Q: What surface of the target does this binder cover?

A: The target is an acyl-CoA thioesterase from the Bacteroidota/Chlorobiota group. The 66-residue minibinder pairs its first strand with an exposed target strand, while its two helices cover neighbouring surfaces. All structures and binding outcomes here are computed, not measured.

Q: The target sequence is: MSILNLKDFKHTVSIRVRTFDVDSQGIVHNMNYFKYYEVGRVEYRRNFGYKINKTGVFDDGLKVVVVRNEVDYISFAYLDDILNVHTRISWIKNSSFCFEQIITNQNNETVISRANGILVNLDSFNRPETLKEKFVNEIKSFENNLKILKND

The starting binder is: GKKPRYVRIIVSWDEEAGRMKTGVIPLVAESPGSALEDTGATDADAEWVDKSGDELSALIKEVASN

Computed backbone of the complex, before any changes:
């Protein structure tokens, strides 16, 4: 992973920390960051005009599953903070791709957390399936610093 | 003495077990800035656990406080 560079992140959503997100000291419970990151990924895909159905499946022609999430806890977030969830795709392979995400505090731009999520596209038998050309081309057009790792 | 410690959580598919597994990795660094750099931590440093919810949160706090 290269040095963290917010300039490569073109997609951001803002989330206000609410009372049910925090402990008795007003600090966000660590597991709620997974939920914030999920919002970022969902809104990233919505950004291309795709819609999500009631079962959590987007109409982009992909059946993706998360095979790995890494979350680094750097600084606390507190009740009523506004968190910016920055999301990009950092690399694409034949059947998989990686969301790279960062959460910052909107007020002071402090890095709260960072994350990487690896998703695999599957066929109807749950076997890895080559990513659709339309998907790959959309990401290539959107991302400034995308690595293509098996399409040489 | 104590040094600031940061934490990485990994949730990943364990092909052999056919389920997701959770690992907790200490990130030893002097500051938030250095924790964002390469700390040298790998999956070999992980404590793999069958914890969730409050138990996992407690483990995370324990790892961060060492």
């Amino acid at each position: 992973m290269s040095i963290l560079n917010l300039k490569d992140f073109k997609h951001t959503v803002s989330i206000r920390v609410r009372t049910f997100d925090v402990d008795s000291q007003g600090i966000v419970h660590n597991m709620n960051y997974f939920k914030y990151y999920e919002v970022g990924r969902v809104e990233y895909r919505r950004n291309f005009g795709y819609k999500i159905n009631k079962t959590g499946v987007f109409d982009d022609g992909l059946k993706v599953v998360v095979v790995r999430n890494e979350v680094d806890y750097i600084s606390f977030a507190y009740l009523d903070d506004i968190l910016n969830v920055h999301t990009r795709i950092s690399w694409i392979k034949n059947s998989s791709f990686c969301f790279e995400q960062i959460i910052t505090n909107q007020n002071n731009e402090t890095v709260i957390s960072r994350a990487n999520g690896i998703l695999v596209n599957l066929d109807s038998f749950n076997r890895p399936e080559t990513l659709k050309e339309k998907f790959v081309n959309e990401i290539k057009s959107f991302e400034n610093n995308l690595k293509i790792l098996k399409n040489d | 003495g104590k040094k600031p410690r940061y934490v990485r959580i990994i949730v990943s598919w364990d092909e052999e077990a056919g389920r997701m597994k959770t690992g907790v990795i200490p990130l030893v660094a002097e500051s938030p800035g250095s924790a964002l750099e390469d700390t040298g931590a790998t999956d070999a440093d992980a404590e793999w656990v069958d914890k969730s919810g409050d138990e996992l949160s407690a483990l995370i706090k324990e790892v961060a406080s060492n």

Taking the best design so far as the baseline, does the I10Q variant bind less well?

A: Yes, it is predicted to bind less well. Ile10, on the binder's first strand, rests against target Arg68. Glutamine keeps that contact, adds a hydrogen bond to it and reaches target Glu70. The binder's Asp43 also ends up near Glu70, so repulsion between those acids may offset the gains. Ile10 stays.

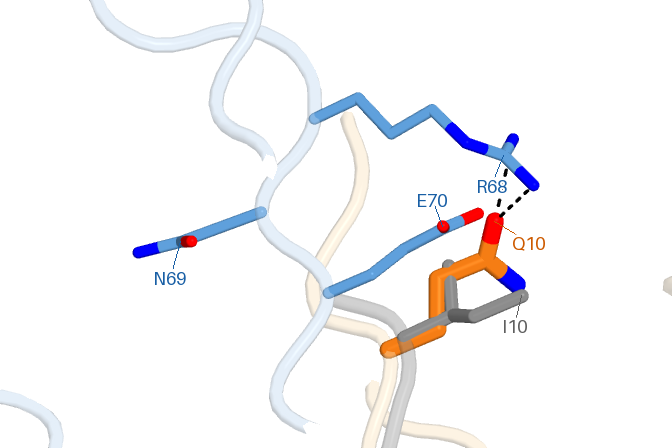
I10Q beside target Arg68, Asn69 and Glu70, with the old side chain gray, the new one orange and target residues blue. Here and below, any dashes link polar atoms that lie close in one sampled model; the text counts only contacts that most of the models share.

Q: In which direction does binding move with R8E?

A: Sharply downward, in the prediction. Arg8, on the binder's first strand, lies against target Asp72 and forms a salt bridge with it, despite having target Arg114 nearby. With glutamate, the binder has no reliable placement. Putting an acid opposite an acid plausibly turns attraction into repulsion.

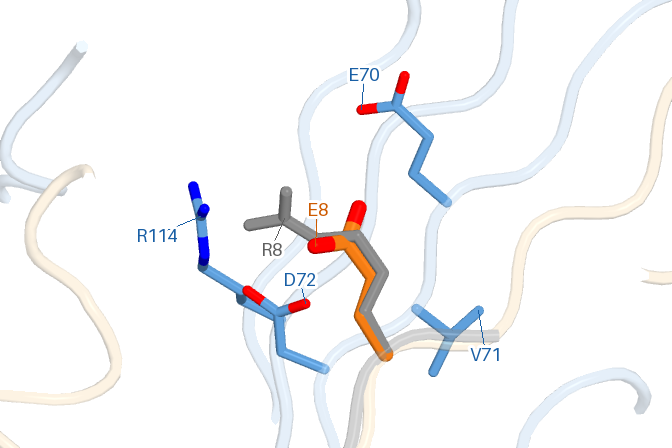
R8E with target Glu70, Asp72 and Arg114.

Q: Is L27I+L36V+L56F predicted to improve on the baseline?

A: No, it is a step backward. On the binder's second strand, Ile27 loses leucine's contact with target Asp72. In the first helix, Leu36 nestles among target Leu4, Ile74, Val111 and Arg114, whereas the shorter valine keeps only Val111 and a backbone hydrogen bond to Arg114. In the second helix, Phe56 merely grazes target Met31, where leucine packed. Poorer packing is a likely cause, though no replacement can be singled out.

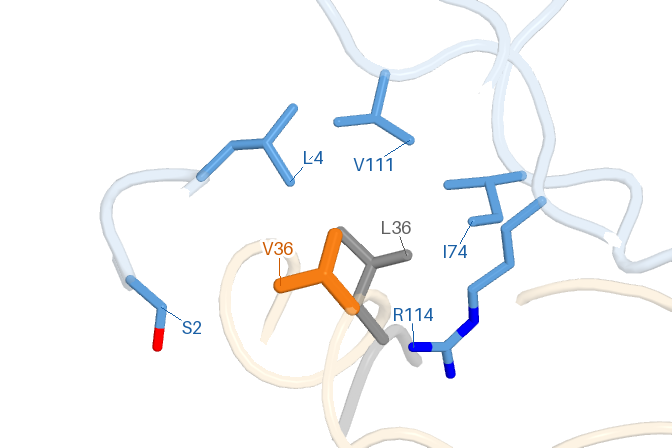
L36V among target Leu4, Ile74, Val111 and Arg114.

Q: How does R8Y+L27F+L36A affect recognition of the target?

A: Predicted recognition suffers badly, and no dependable complex emerges. Tyrosine cannot reproduce the salt bridge to target Asp72, phenylalanine adds bulk where binder Leu27 met that same residue, and alanine removes most of the binder's Leu36 side chain. Any of these could contribute.

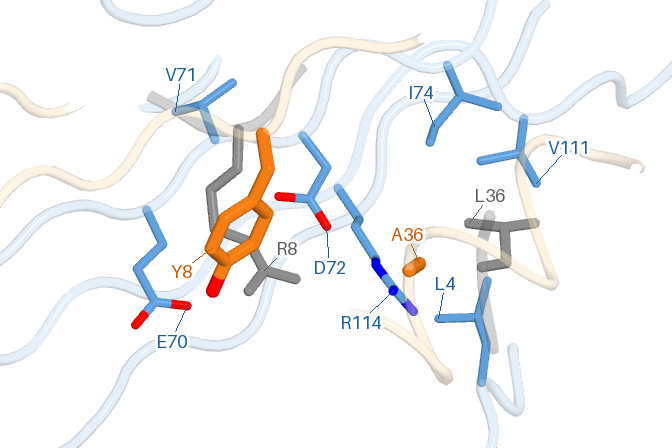
L36A and R8Y laid onto the earlier pose, with target Leu4, Asp72, Ile74, Val111 and Arg114.

Q: Does I60L strengthen, weaken or preserve binding?

A: It preserves it, by the computed estimate. Ile60, in the binder's second helix, touches target Asn30, and leucine touches both Asn30 and Tyr73. The helix gains hydrogen bonds to target His29 and Gln25, while the binder loses some packing against target Met31, Phe34 and Asp72. It looks like an even trade, and the baseline keeps isoleucine.

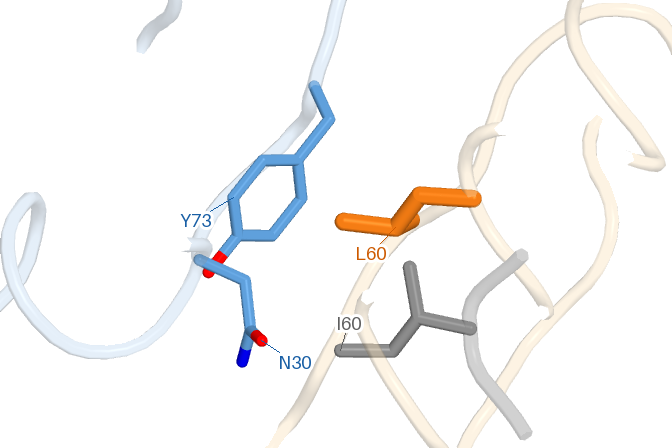
I60L beside target Asn30 and Tyr73.

Q: Good or bad for binding: V11A?

A: Neither, the prediction says. Val11, on the binder's first strand, leans on target Phe34 and pairs its backbone with target Asn69. Alanine gives up the side-chain contact but retains the backbone hydrogen bond, which suggests that pairing matters more here. The replacement is not carried forward.

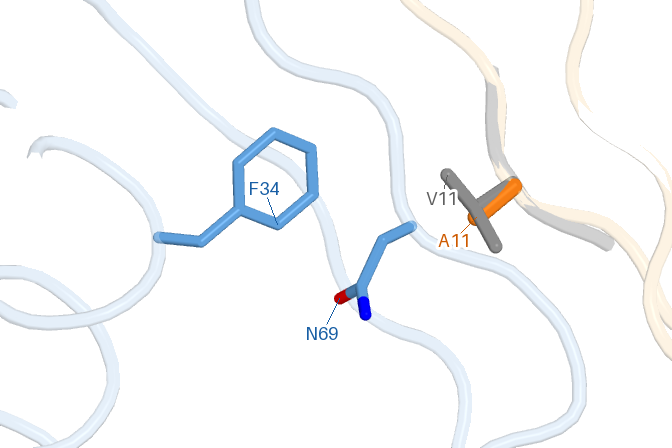
V11A with target Phe34 and Asn69.

Q: Does the I10A variant bind less well than the baseline?

A: No, it is predicted to bind about as well. Alanine only brushes target Arg68, but binder Ser12 now hydrogen-bonds to that residue, and binder Arg8 gains a salt bridge to target Glu70. These may compensate for the reduced packing and a lost salt bridge between binder Lys61 and target Asp23. The baseline is unchanged.

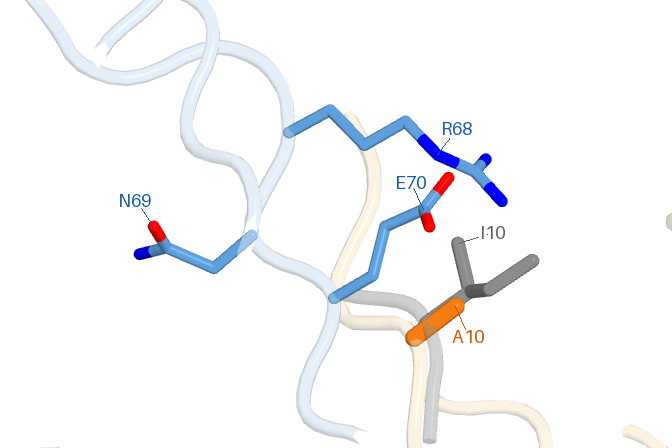
I10A facing target Arg68, Asn69 and Glu70.

Q: Which way does binding go with R8V?

A: Steeply downward in the model, with no convincing docked arrangement. Valine is short and neutral, so it cannot form arginine's salt bridge with target Asp72. Since it fares badly without introducing a negative charge, losing arginine probably explains much of the glutamate result too.

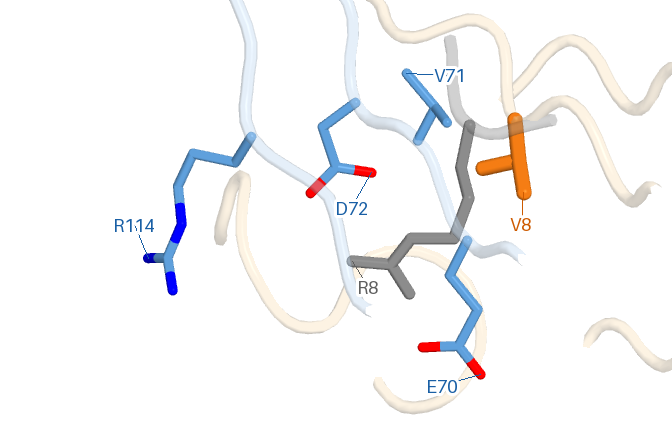
R8V near target Glu70, Asp72 and Arg114.

Q: Is Y6F+R8L+L36I expected to be an improvement?

A: No, it is a large step backward, and the binder's placement becomes uncertain. Binder Tyr6, which rests on target Ile74, loses its hydroxyl, and Leu36 changes its branching. Leucine at position 8 removes the charge facing target Asp72. That last change is the natural suspect given the single replacements, but the others may add to it.

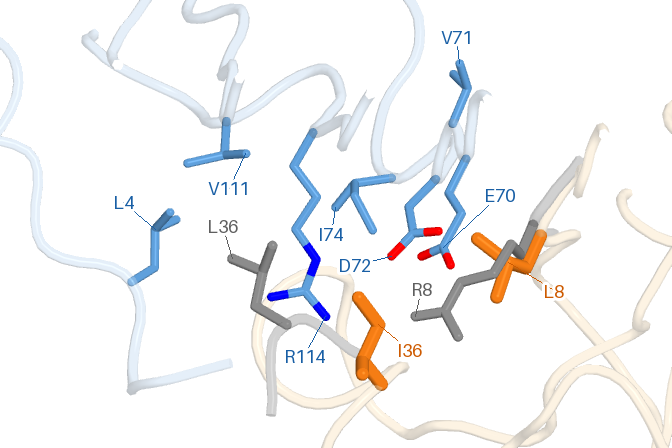
L36I and R8L laid onto the earlier pose, with target Leu4, Asp72, Ile74, Val111 and Arg114.

Q: What does L27P+D43T+S57M do to recognition?

A: Modelled recognition suffers greatly. Binder Pro27 loses the contact with target Asp72, and proline generally suits strands poorly. In a binder loop, Thr43 gives up aspartate's salt bridge to target Arg68. Met57, in the second helix, settles against target His29 and Asn30, where serine made little contact, but binder Leu36 loses packing on target Ile74 and Arg114. The losses seem to dominate, though their shares are unknown.

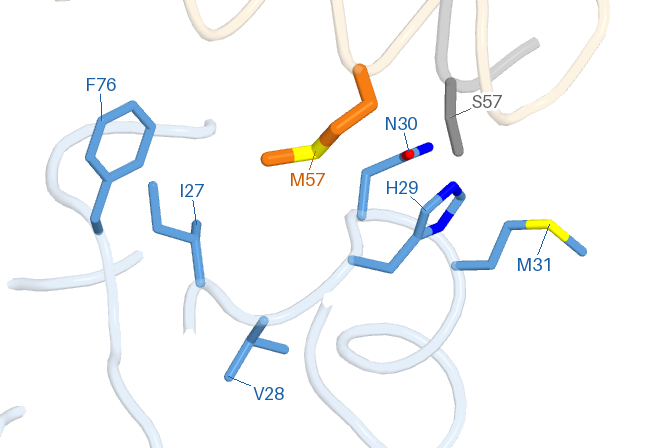
S57M with target His29, Asn30 and Met31.

Q: What is the best estimate for I10Y: stronger, weaker or preserved binding?

A: Weaker, as computed. Tyrosine spans target Arg68 and Glu70, where isoleucine met only Arg68. The binder's second helix gains contacts with target His29, but its Ile9, Leu27 and Leu36 lose packing on target Phe34, Asp72 and Ile74, respectively. The large ring may shift how the binder sits.

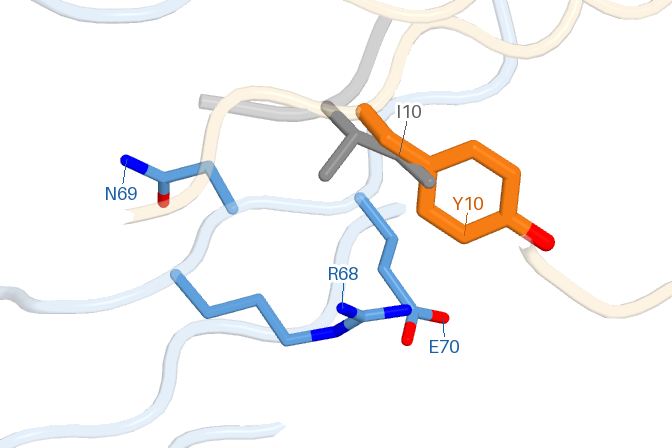
I10Y alongside target Arg68, Asn69 and Glu70.

Q: Is Y6V+R8V+S12F good or bad for binding?

A: Very bad, by prediction, leaving no trustworthy pose. All three lie on the binder's first strand. They remove the ring against target Ile74 and the salt bridge to target Asp72, and add bulk where serine skimmed target Val67 and Arg68. R8V alone is already very damaging, so this says little about the other two.

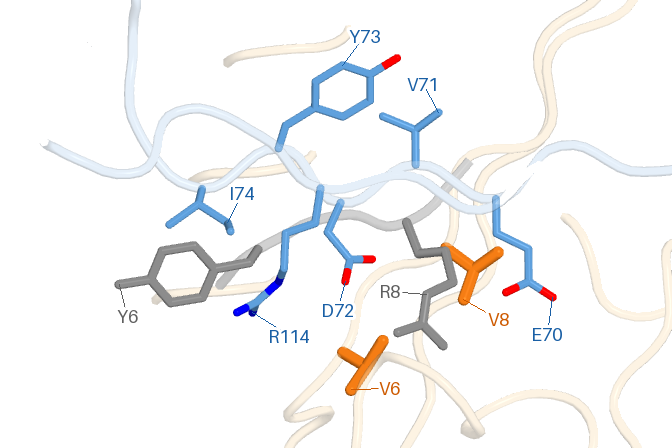
R8V and Y6V with target Asp72, Tyr73, Ile74 and Arg114.

Q: Does V11E bind less well than the baseline?

A: No, about equally well in the model. Glutamate keeps valine's contact with target Phe34 and the backbone pairing with target Asn69, and adds another hydrogen bond to Asn69. As with alanine, the position appears tolerant while the backbone stays paired. The starting design remains the baseline.

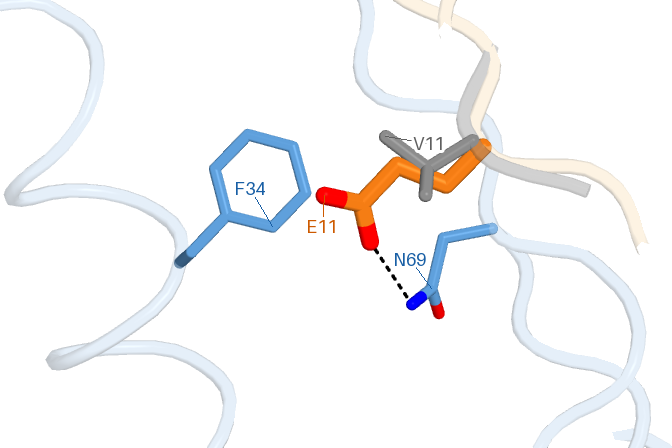
V11E beside target Phe34 and Asn69.

Q: For A35D, what is the direction of any change?

A: Upward: predicted binding improves, and this variant becomes the baseline. Ala35, in the binder's first helix, makes a backbone hydrogen bond to target Arg114, while aspartate has no lasting target contact. Elsewhere, binder Tyr6 gains packing on target Asp72 and Tyr73, and binder Ile10 on target Glu70, while binder Ile9, Leu27 and Leu36 lose some. The effect may be indirect; the contacts do not clearly explain it.

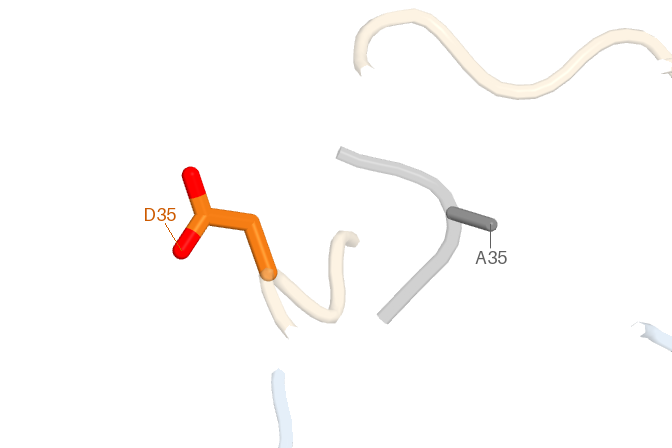
A35D with the earlier binder laid onto the variant's pose and no target residue close enough to draw.

Q: Is Y6N predicted to improve on that baseline?

A: No, it is a long step backward. Binder Tyr6 now lies across target Asp72, Tyr73 and Ile74 and hydrogen-bonds to target Arg114. Asparagine retains only the Ile74 contact, and binder Ile10 and Lys61 also lose packing. A small amide probably cannot cover this stretch of strand as an aromatic ring does.

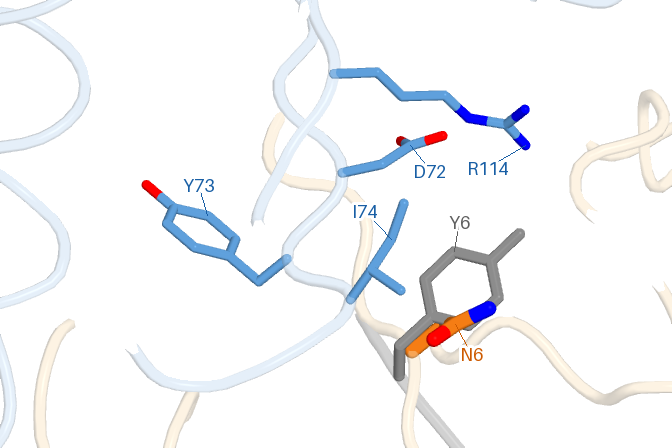
Y6N with target Asp72, Tyr73, Ile74 and Arg114.

Q: How does recognition respond to I10Q+I60E+K61N?

A: It suffers severely in the prediction, which gives no reliable binding arrangement. I10Q is already unfavorable alone in the starting design. Binder Glu60 puts a charge where isoleucine packed against target Asn30 and Tyr73. Binder Asn61 lacks the charge and reach with which lysine engaged target Asp23, Gln25, Ile27 and Phe76. Both strand and helix may therefore be disturbed.

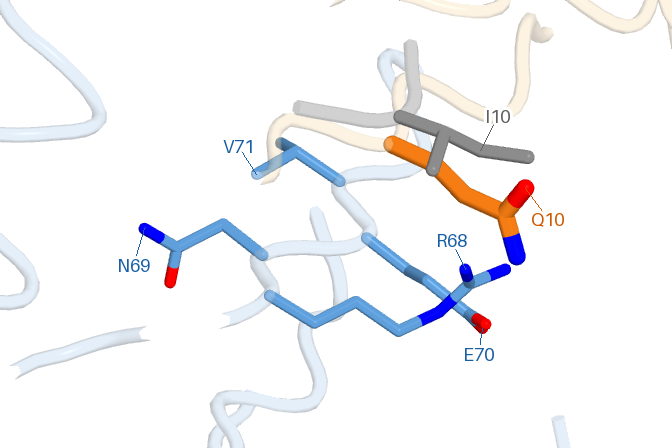
I10Q laid onto the earlier pose, with target Arg68, Asn69, Glu70 and Val71.

Q: Would D38V strengthen, weaken or preserve binding?

A: It weakens it, by the model's estimate. Asp38 sits in a binder loop at the fringe of target Met1, Ser2 and Ile3, and valine makes no persistent contact. Binder Leu36 regains a backbone hydrogen bond to target Arg114, so the contacts leave the decline unexplained. Aspartate stays.

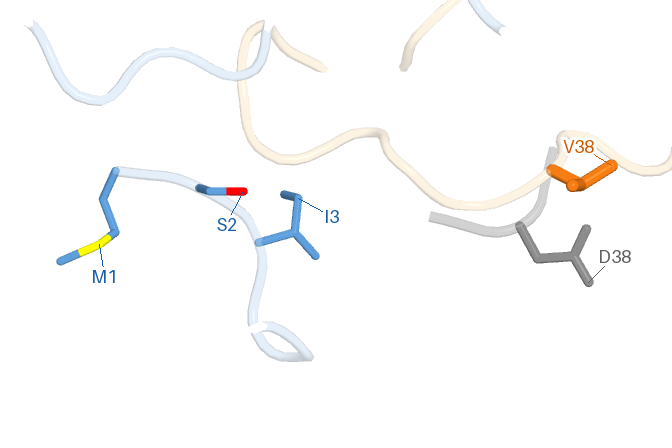
D38V near target Met1, Ser2 and Ile3.

Q: Good or bad for binding: S57H?

A: Good, as predicted, and it joins A35D in the baseline. Ser57, in the binder's second helix, hydrogen-bonds only to target Asn30. Histidine keeps the backbone bond to Asn30, hydrogen-bonds to target Asp23, and rests against both Asp23 and target His29. Its larger polar ring seems to suit this polar loop, although binder Lys61 loses contact with target Ile27.

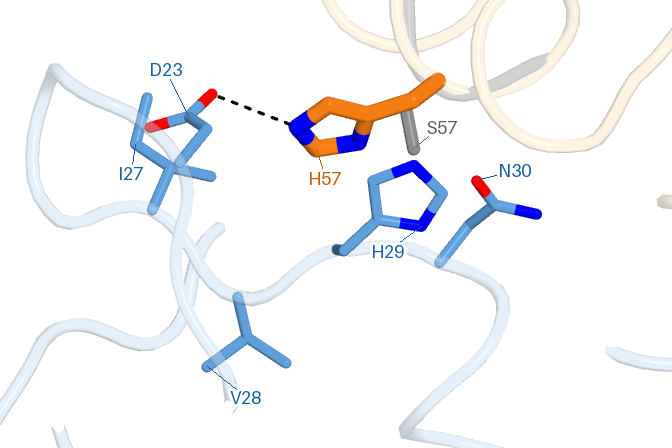
S57H among target Asp23, His29 and Asn30.

Q: Does R5N+G33A+D35A bind less well than the baseline?

A: No, it is predicted to bind better, and all three replacements are kept. Binder position 5 makes no steady contact as either arginine or asparagine. In the first helix, Ala33 only grazes target Val111, much as glycine did, though alanine generally favors a helix more. The restored Ala35 sits against target Ile74, where aspartate had only brushed target Glu100 and Arg114, and binder Leu36 regains target Val111. A better-seated helix is plausible, but no single replacement can take the credit.

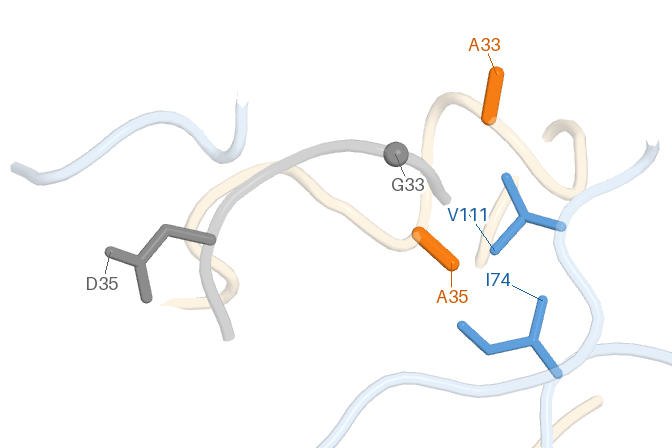
G33A and D35A near target Ile74 and Val111, with the earlier binder laid onto the variant's pose.

Q: Which design ranks best overall?

A: That last variant, which differs from the start by R5N+G33A+S57H. Its predicted binding is far better than the start's, and its interface is modelled with confidence.

Its sequence is: GKKPNYVRIIVSWDEEAGRMKTGVIPLVAESPASALEDTGATDADAEWVDKSGDELHALIKEVASN

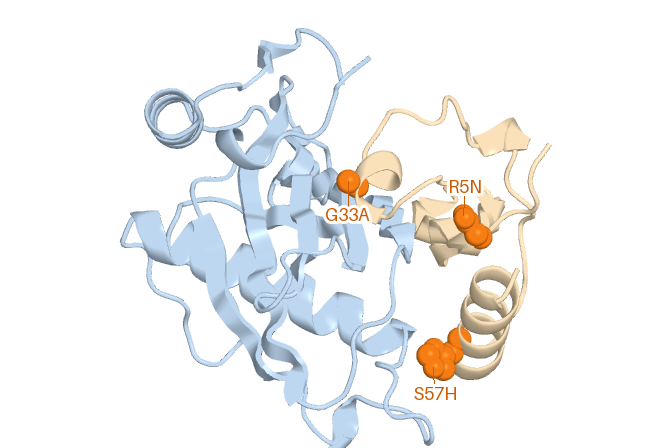
The whole complex, with the target pale blue, the binder pale orange and side chains that differ from the start as orange spheres.

Q: What does this target want from a binder?

A: The predictions favor a strand whose residues 7, 9, 11 and 13 pair through their backbones with target Tyr73, Val71, Asn69 and Val67. On that strand, they favor arginine at 8 opposite target Asp72, and tyrosine at 6 across target Asp72 to Ile74. Position 11 accepts valine, alanine or glutamate, while 10 does better with isoleucine or alanine than with glutamine or tyrosine.

Around the strand, the favored binder sets Leu36 against target Leu4, Ile102, Val111 and Arg114, and Asp43 opposite target Arg68. Its second helix offers a polar ring, His57, to target Asp23 and His29, hydrophobic Ile60 to target Asn30 and Tyr73, and positive Lys61 to Asp23. Leucine also serves at 60, and the evidence for 36, 43 and 61 comes only from combined replacements.

The predictions argue most clearly against replacing the binder's Arg8 or trading its Tyr6 for a small polar residue. They also caution against judging a replacement by its own new contacts, since packing elsewhere can be lost in exchange.